A binder for this site has to cover a surface of leucine, isoleucine, proline and phenylalanine side chains that offers few partners for hydrogen bonds. The target is a DUF4166 domain-containing protein from Lysobacter, and the binder is a 63-residue, three-helix minibinder.

Target sequence: MDRILSITLFQRLLGAEFFHLAPAIKELHGRHGDFRHAGVASVRRGRGPLKALLARIAGLPPTMEDAPIEVRFNSTADGEVWRRRFGTAAMQSRLRAGDGLLVERLGPCTFGIRLVRIGKELAWTVERARLFGIMQLPATLFDGVRCRESEDEAGRYRFFVEARLPVIGLLIRYEGWLQPADAVTAG

Starting binder: MLSREEKRKIAKSYVKVAKEYVKENPGGDPSDRFAILALLAAAIYVAKGDEELIKELIEDFLN

The predicted pose of the binder on its target:
């Protein structure tokens, strides 16, 4: 019922492009209310002393294979809240639309993100980044941050995130899959 | 247009904000730590090509 009468944030931002995305991507971004997806992620940290120091300061996870990951979503007409959990680390972001972009607030950080459909896949491109509401970070600082969503041969939602920063290089890459984890009736 | 001294001033301002934020948010959650990383990355980016300045910035943050 509600699905027909309300449009999700991603449907609103992507318009007709949404319906050309792979089924697993449409499923995740087409859901309303409170729901949960779970799966695994593999992490690769970049090597080198500067990267190690920065990763320690930021509390980034170490290189690891197929570690459990969970994302809890709240999707309403006004936007979405994502609560990502990986090990003991939890991170919340609030997503809304603004100026044709996906606007993601992550603590004191605000990112303006262009969503681009490439075939059946979805790419997130950071166009703007701001701290504390007003401090504009250099526009090219985030050019090497890549986020892509796809569907694997098993029909699962897959994600790929890579943070490559100027001068520093590849700091962290993580990728994996998610599937719905909140349904318990009838399997 | 930007001299080495101007780059140093800008880069050190990012480090100063990062140090102040650490003091204000002890034991902060991952989003706080991400902001600190972004500030340090911005400082290093401004100092691109100047290894001695980058080293100075890191030492400044750690002290």
């Amino acid at each position: 019922m509600d699905r027909i009468l309300s449009i999700t944030l991603f449907q609103r931002l992507l318009g007709a492009e949404f319906f050309h995305l792979a089924p697993a991507i449409k499923e995740l971004h087409g859901r309303h209310g409170d729901f949960r997806h779970a799966g695994v992620a593999s992490v690769r940290r970049g090597r080198g002393p500067l990267k190690a120091l920065l990763a320690r300061i930021a509390g980034l996870p170490p290189t690891m294979e197929d570690a459990p990951i969970e994302v809890r979503f709240n999707s309403t007409a006004d936007g979405e809240v994502w609560r990502r959990r990986f090990g003991t680390a939890a991170m919340q972001s609030r997503l809304r639309a603004g100026d044709g972009l996906l606007v993601e607030r992550l603590g004191p950080c605000t990112f303006g993100i262009r969503l681009v459909r490439i075939g059946k896949e979805l790419a997130w491109t950071v166009e703007r980044a701001r701290l504390f509401g007003i401090m504009q970070l250099p526009a090219t600082l985030f050019d090497g941050v890549r986020c892509r969503e796809s569907e694997d041969e098993a029909g699962r939602y897959r994600f790929f995130v890579e943070a490559r920063l100027p001068v520093i290089g590849l700091l962290i890459r993580y990728e994996g899959w998610l599937q719905p984890a909140d349904a318990v009736t009838a399997g | 247009m930007l001299s080495r001294e101007e780059k140093r001033k800008i880069a050190k301002s990012y480090v100063k904000v990062a140090k102040e934020y650490v003091k204000e948010n002890p034991g902060g959650d991952p989003s706080d730590r991400f902001a600190i990383l972004a500030l340090l990355a911005a400082a290093i980016y401004v100092a691109k090509g100047d290894e001695e300045l980058i080293k100075e910035l890191i030492e400044d943050f750690l002290n």

All structures and mutation effects here come from a model's prediction of the interface, not from measurement. Each trial mutates the baseline, meaning the best binder so far, and is compared with it.

Trial 1 makes I36V, at a helix 2 position resting on target I57, and K48E, at a loop position against target V167. The predicted effect is positive, and both mutations enter the baseline. V36 still meets I57, while E48 only grazes V167. These contacts do not explain the gain, and neither mutation can be credited alone.

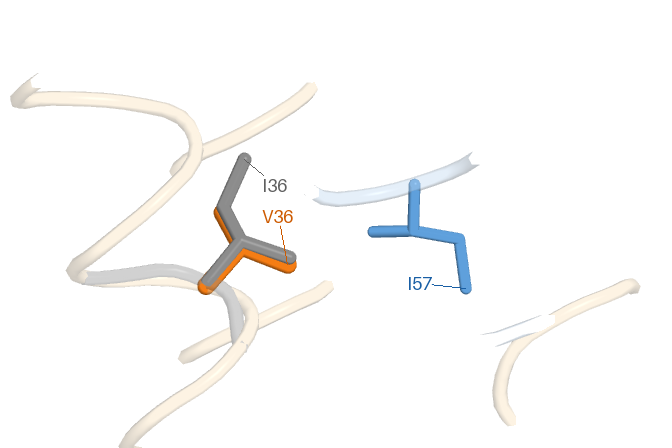
I36V beside target I57, with the old side chain gray, the new one orange and the target blue. These views use one predicted model apiece and draw its polar contacts as dashes; the description keeps to bonds found in a majority of the models.

Trial 2 combines Y45I and G49L. Y45, on helix 2, lies against target P138, L141 and P166 and hydrogen-bonds to T140, while the binder's loop residue G49 skims target V167. The predicted effect is strongly negative, with no reliable placement of the binder. Isoleucine cannot make tyrosine's hydrogen bond, a plausible cause, though replacing glycine may also strain the loop.

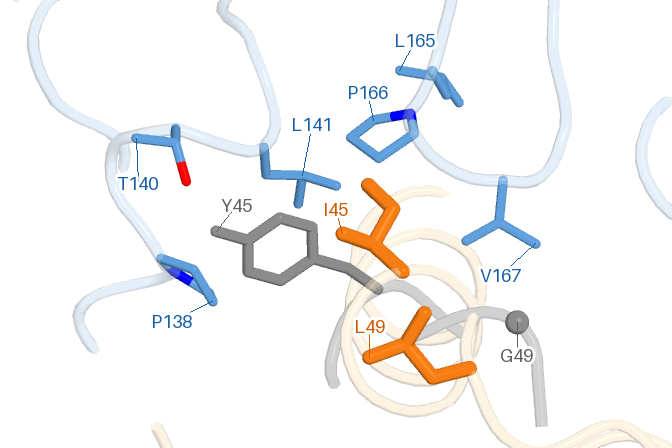
Y45I and G49L overlaid on the baseline pose, near target P138, T140, P166 and V167.

In trial 3, S31D and A35N alter small helix 2 residues: S31 contacts target L106, and A35 brushes target P108, C109 and L131. The pair has a strongly negative predicted effect and leaves the binding mode uncertain. Burying a charge and an amide against this nonpolar patch is probably costly.

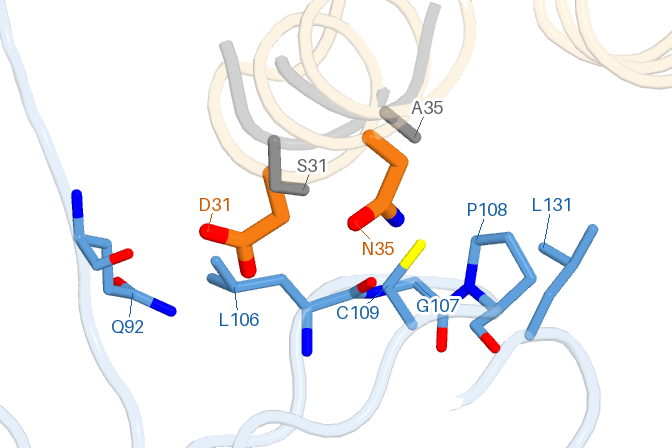
S31D and A35N near target L106, P108, C109 and L131.

Trial 4 changes the same alanine with A35F and adds I44V, where helix 2 meets target L50, V167 and I168. Here the predicted effect is sharply negative, and no dependable complex emerges. Phenylalanine may be too large for the space beside target P108.

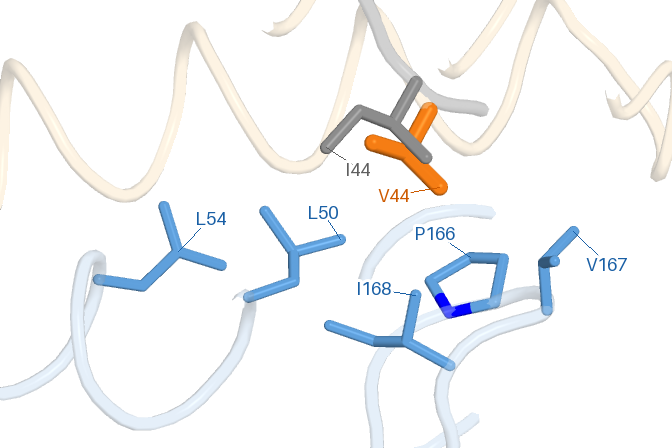
I44V near target L50, V167 and I168.

Trial 5 pairs G28P, in a loop with no lasting target contact, with F34L, whose helix 2 ring touches target L106, C109 and F111. The predicted effect is positive, so both are carried forward. L34 retains C109 and F111. Leucine may fit more easily, or proline may stiffen the loop before helix 2; the trial cannot separate the two.

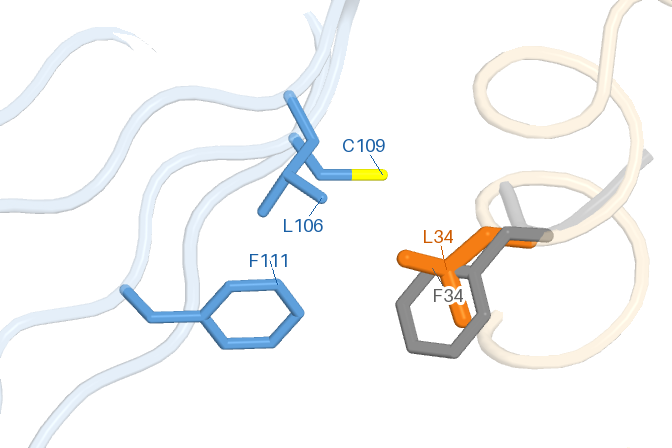
F34L with target L106, C109 and F111.

Trial 6 makes L37A and A47S on helix 2. L37 sits among target L54, A58 and L171, whereas A47 has no steady partner. The predicted effect comes out negative. A37 reaches only A58, and the lost nonpolar packing probably outweighs gains elsewhere, including a hydrogen bond from binder R33 to the backbone of target R56.

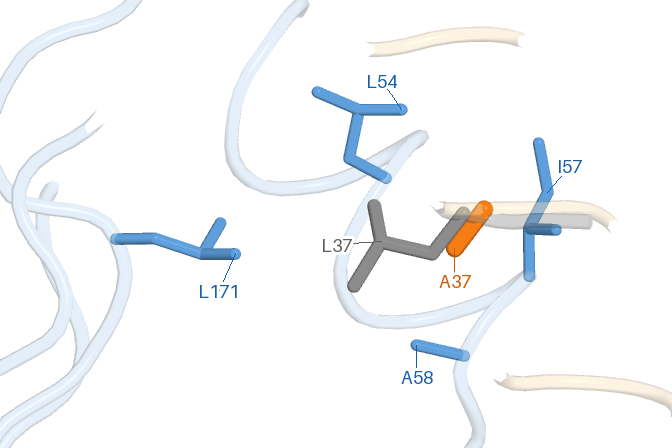
L37A with target L54, A58 and L171.

Trial 7 introduces S31G, next to target L106, and A41V, where helix 2 lightly touches target L141, L165 and I168. The predicted effect is neutral, and the baseline stays. V41 settles against those residues, but G31 only skims its surroundings, and binder Y14 and A35 lose target M135 and P108, respectively. Gains and losses may cancel.

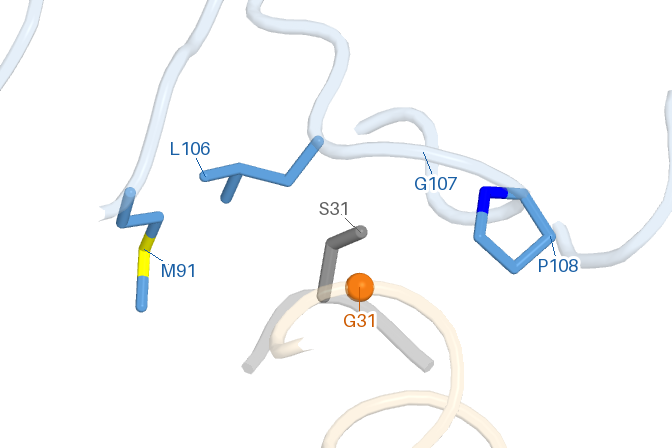
S31G near target M91, L106 and P108.

Trial 8 combines Y21L and L39M. Y21, on helix 1, covers target P108 and F132, and L39, on helix 2, meets target L131 and F132. A large negative effect is predicted. L21 keeps only F132, M39 trades F132 for target M135 and L137, and binder L34 loses target C109 and F111. This suggests that reshaping the packing around F132 unsettles the neighboring patch.

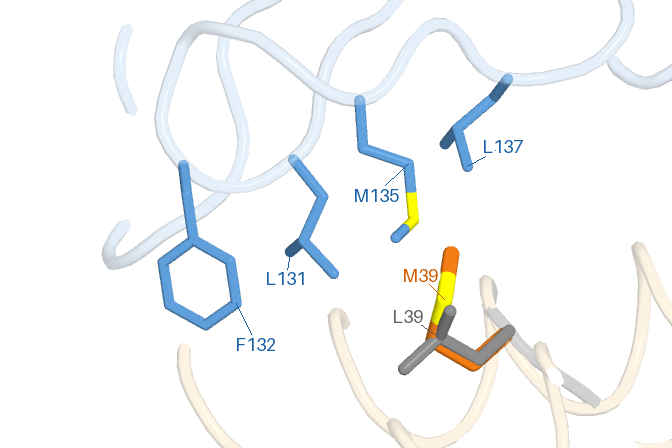
L39M with target L131, F132, M135 and L137.

In trial 9, Y21F removes the hydroxyl from the ring over target P108 and F132, and I44V shortens the side chain facing target L50, V167 and I168. The predicted effect is negligible, and neither is kept. F21 preserves the tyrosine's contacts, suggesting that the ring matters more than the hydroxyl. V44 gives up L50 at little apparent cost, which points to A35F as the likelier problem in trial 4.

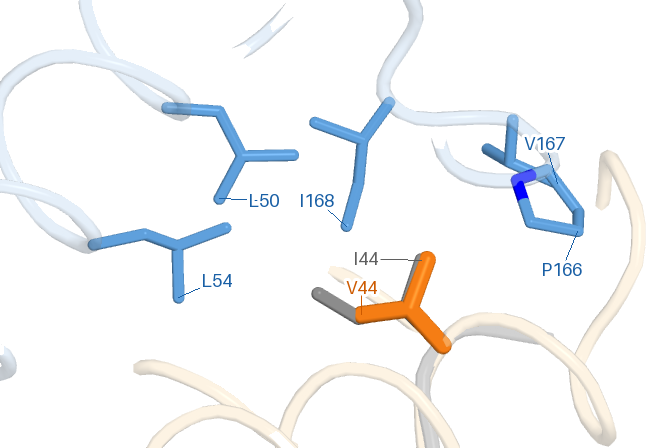
I44V beside target L50, V167 and I168.

Trial 10 makes V17I, on helix 1 against target F132 and M135, and I58V, on helix 3 against target L50. With a neutral predicted effect, the baseline is unchanged. I17 has the same partners, and V58 just brushes target L50 and L53. Small aliphatic exchanges seem tolerable here.

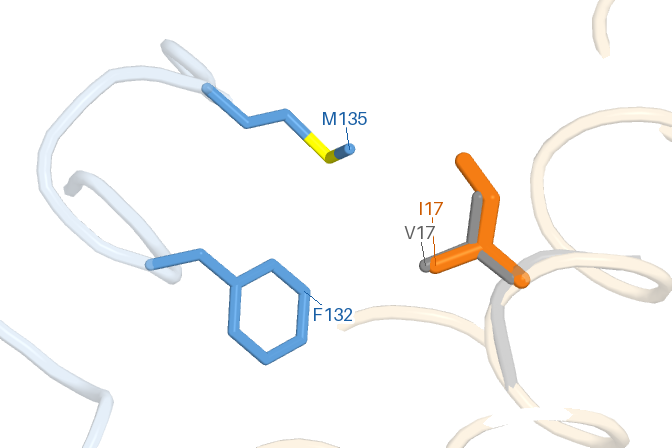
V17I with target F132 and M135.

Trial 11 joins L39Q, at the contact with target L131 and F132, to F61M, where helix 3 leans on target I57. The predicted effect is strongly negative. Both new residues keep those partners, but binder V17 loses target F132 and binder L37 loses target L54. A polar amide probably suits this greasy patch poorly even while touching it, though F61M may contribute.

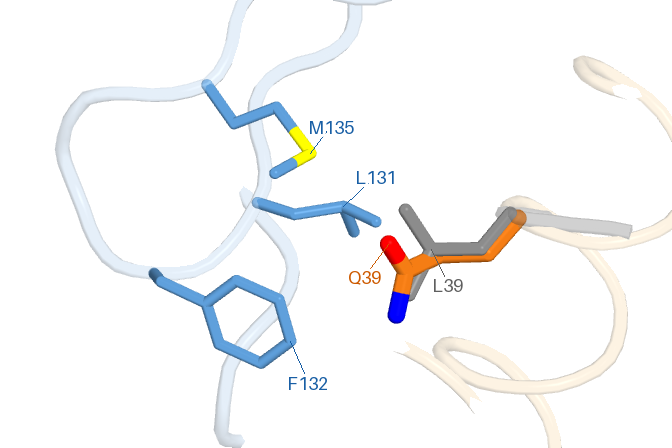
L39Q near target L131, F132 and M135.

Trial 12 makes S31R, beside target L106, and L40Q, where helix 2 covers target L54 and I57. Their predicted effect is heavily negative, and the binder cannot be placed with confidence. Arginine may crowd a small site, and glutamine may spoil a hydrophobic contact.

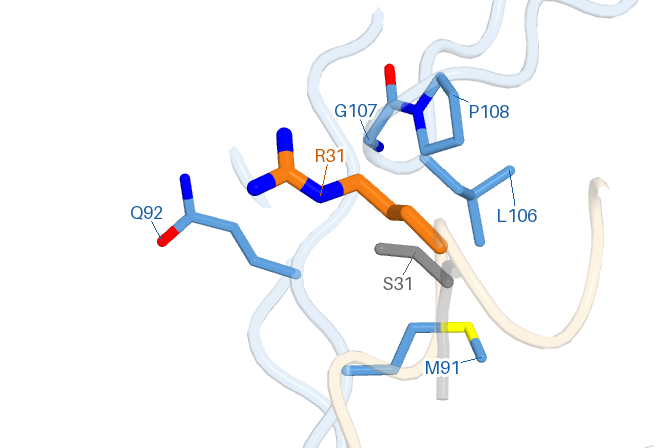
S31R overlaid on the baseline pose, near target M91, L106 and P108.

In trial 13, R33K changes a helix 2 residue lying on target A58, and L39D replaces the leucine against target L131 and F132. The predicted effect is strongly negative, with no trustworthy pose. Since R33K conserves charge, burying aspartate is the likelier cause.

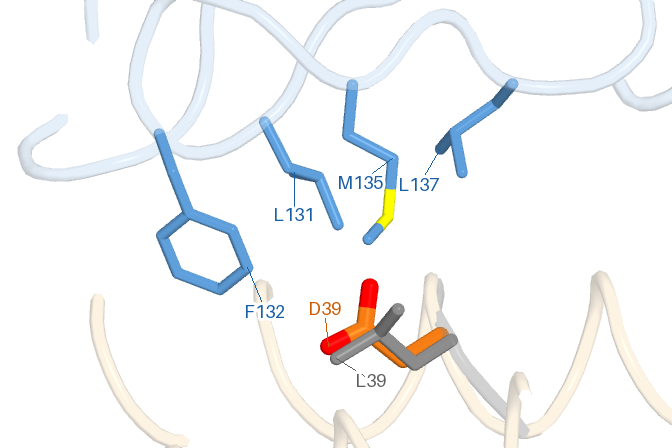
L39D overlaid on the baseline pose, near target L131 and F132.

Trial 14 combines P30Q and L37F. P30, early in helix 2, grazes target A89, A90 and M91, while L37 contacts target L54, A58 and L171. The predicted effect is about neutral, so neither is adopted. Q30 hydrogen-bonds to the backbone of target A58 and G59, and F37 adds target L165, although binder V17 loses target F132. The contacts do not make clear why the additions bring no benefit.

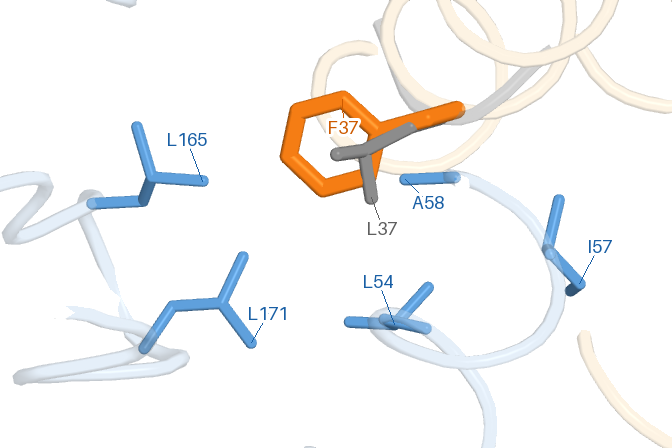
L37F with target L54, A58, L165 and L171.

Trial 15 makes Y21A, at the ring touching target P108 and F132, and L39Q, at the leucine touching target L131 and F132. A strongly negative effect is predicted, and the binder's position becomes uncertain. Both mutations remove nonpolar cover from F132, a likely cause consistent with trials 8 and 11.

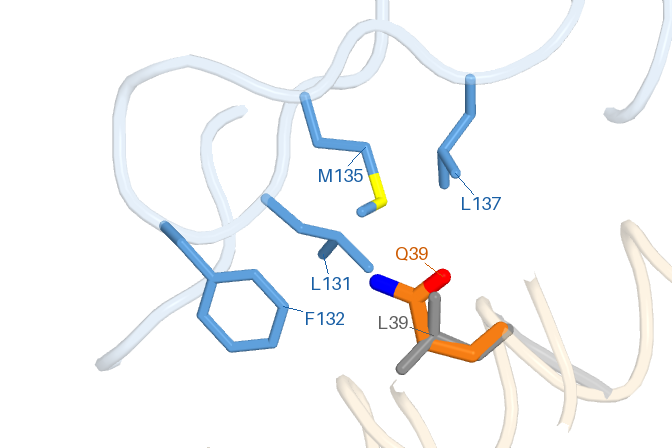
L39Q overlaid on the baseline pose, near target L131, F132 and M135.

Trial 16 pairs V17I, facing target F132 and M135, with L34W, facing target C109 and F111. The predicted effect is negative. I17 keeps its partners, but W34 lies on target M91 and L106 instead, and binder A35 and L39 lose target P108 and F132, respectively. As V17I was tolerated in trial 10, tryptophan's bulk is the main suspect.

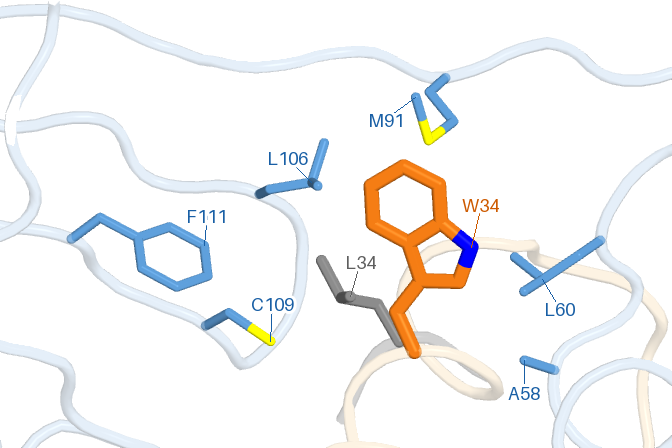
L34W with target M91, L106, C109 and F111.

Trial 17 makes L37K, amid target L54, A58 and L171, and I44V, against target L50, V167 and I168. The predicted effect is severely negative, without a reliable pose. Given trial 9, the probable cause is lysine's charge in a hydrophobic pocket.

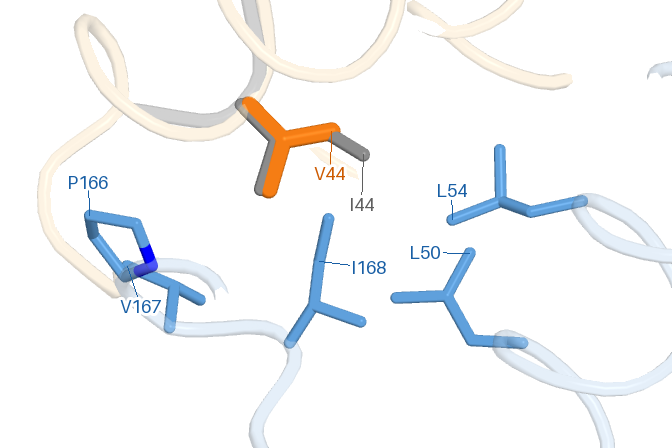
I44V overlaid on the baseline pose, near target L50, V167 and I168.

The best design comes from trial 5. It carries G28P, F34L, I36V and K48E, and is predicted to improve on the start, with a confidently modelled interface.

Final binder: MLSREEKRKIAKSYVKVAKEYVKENPGPDPSDRLAVLALLAAAIYVAEGDEELIKELIEDFLN

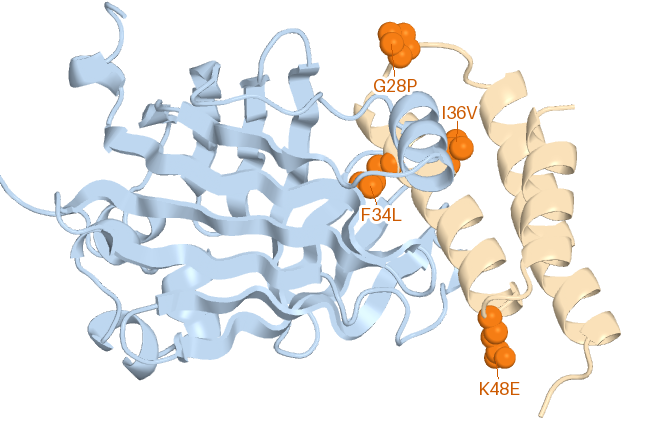
The final complex, with the target pale blue, the binder pale orange and the mutated side chains as orange spheres.

The predictions favor a hydrophobic face on binder helix 2, with side chains sized to their sites. Leucine or phenylalanine suits position 34, against target C109 and F111, while tryptophan appears too large. The same two residues suit position 37, near target L54 and L171, where alanine appears too small. Leucine is the best-supported choice at 39 and 40, isoleucine or valine serves at 44, and Y45 supplies both packing and a hydrogen bond to target T140. Binder positions 31 and 35 seem to need small side chains.

On the flanks, the predictions favor an aromatic ring at binder position 21 and a branched aliphatic residue at 17, both near target F132, with nonpolar helix 3 residues along target L50, L53 and I57. Because mutations came in pairs, these preferences remain inferences. The changes to avoid are charges or amides at binder positions 31, 35, 37, 39 and 40, bulk at 31 and 35, and loss of the rings at 21 and 45.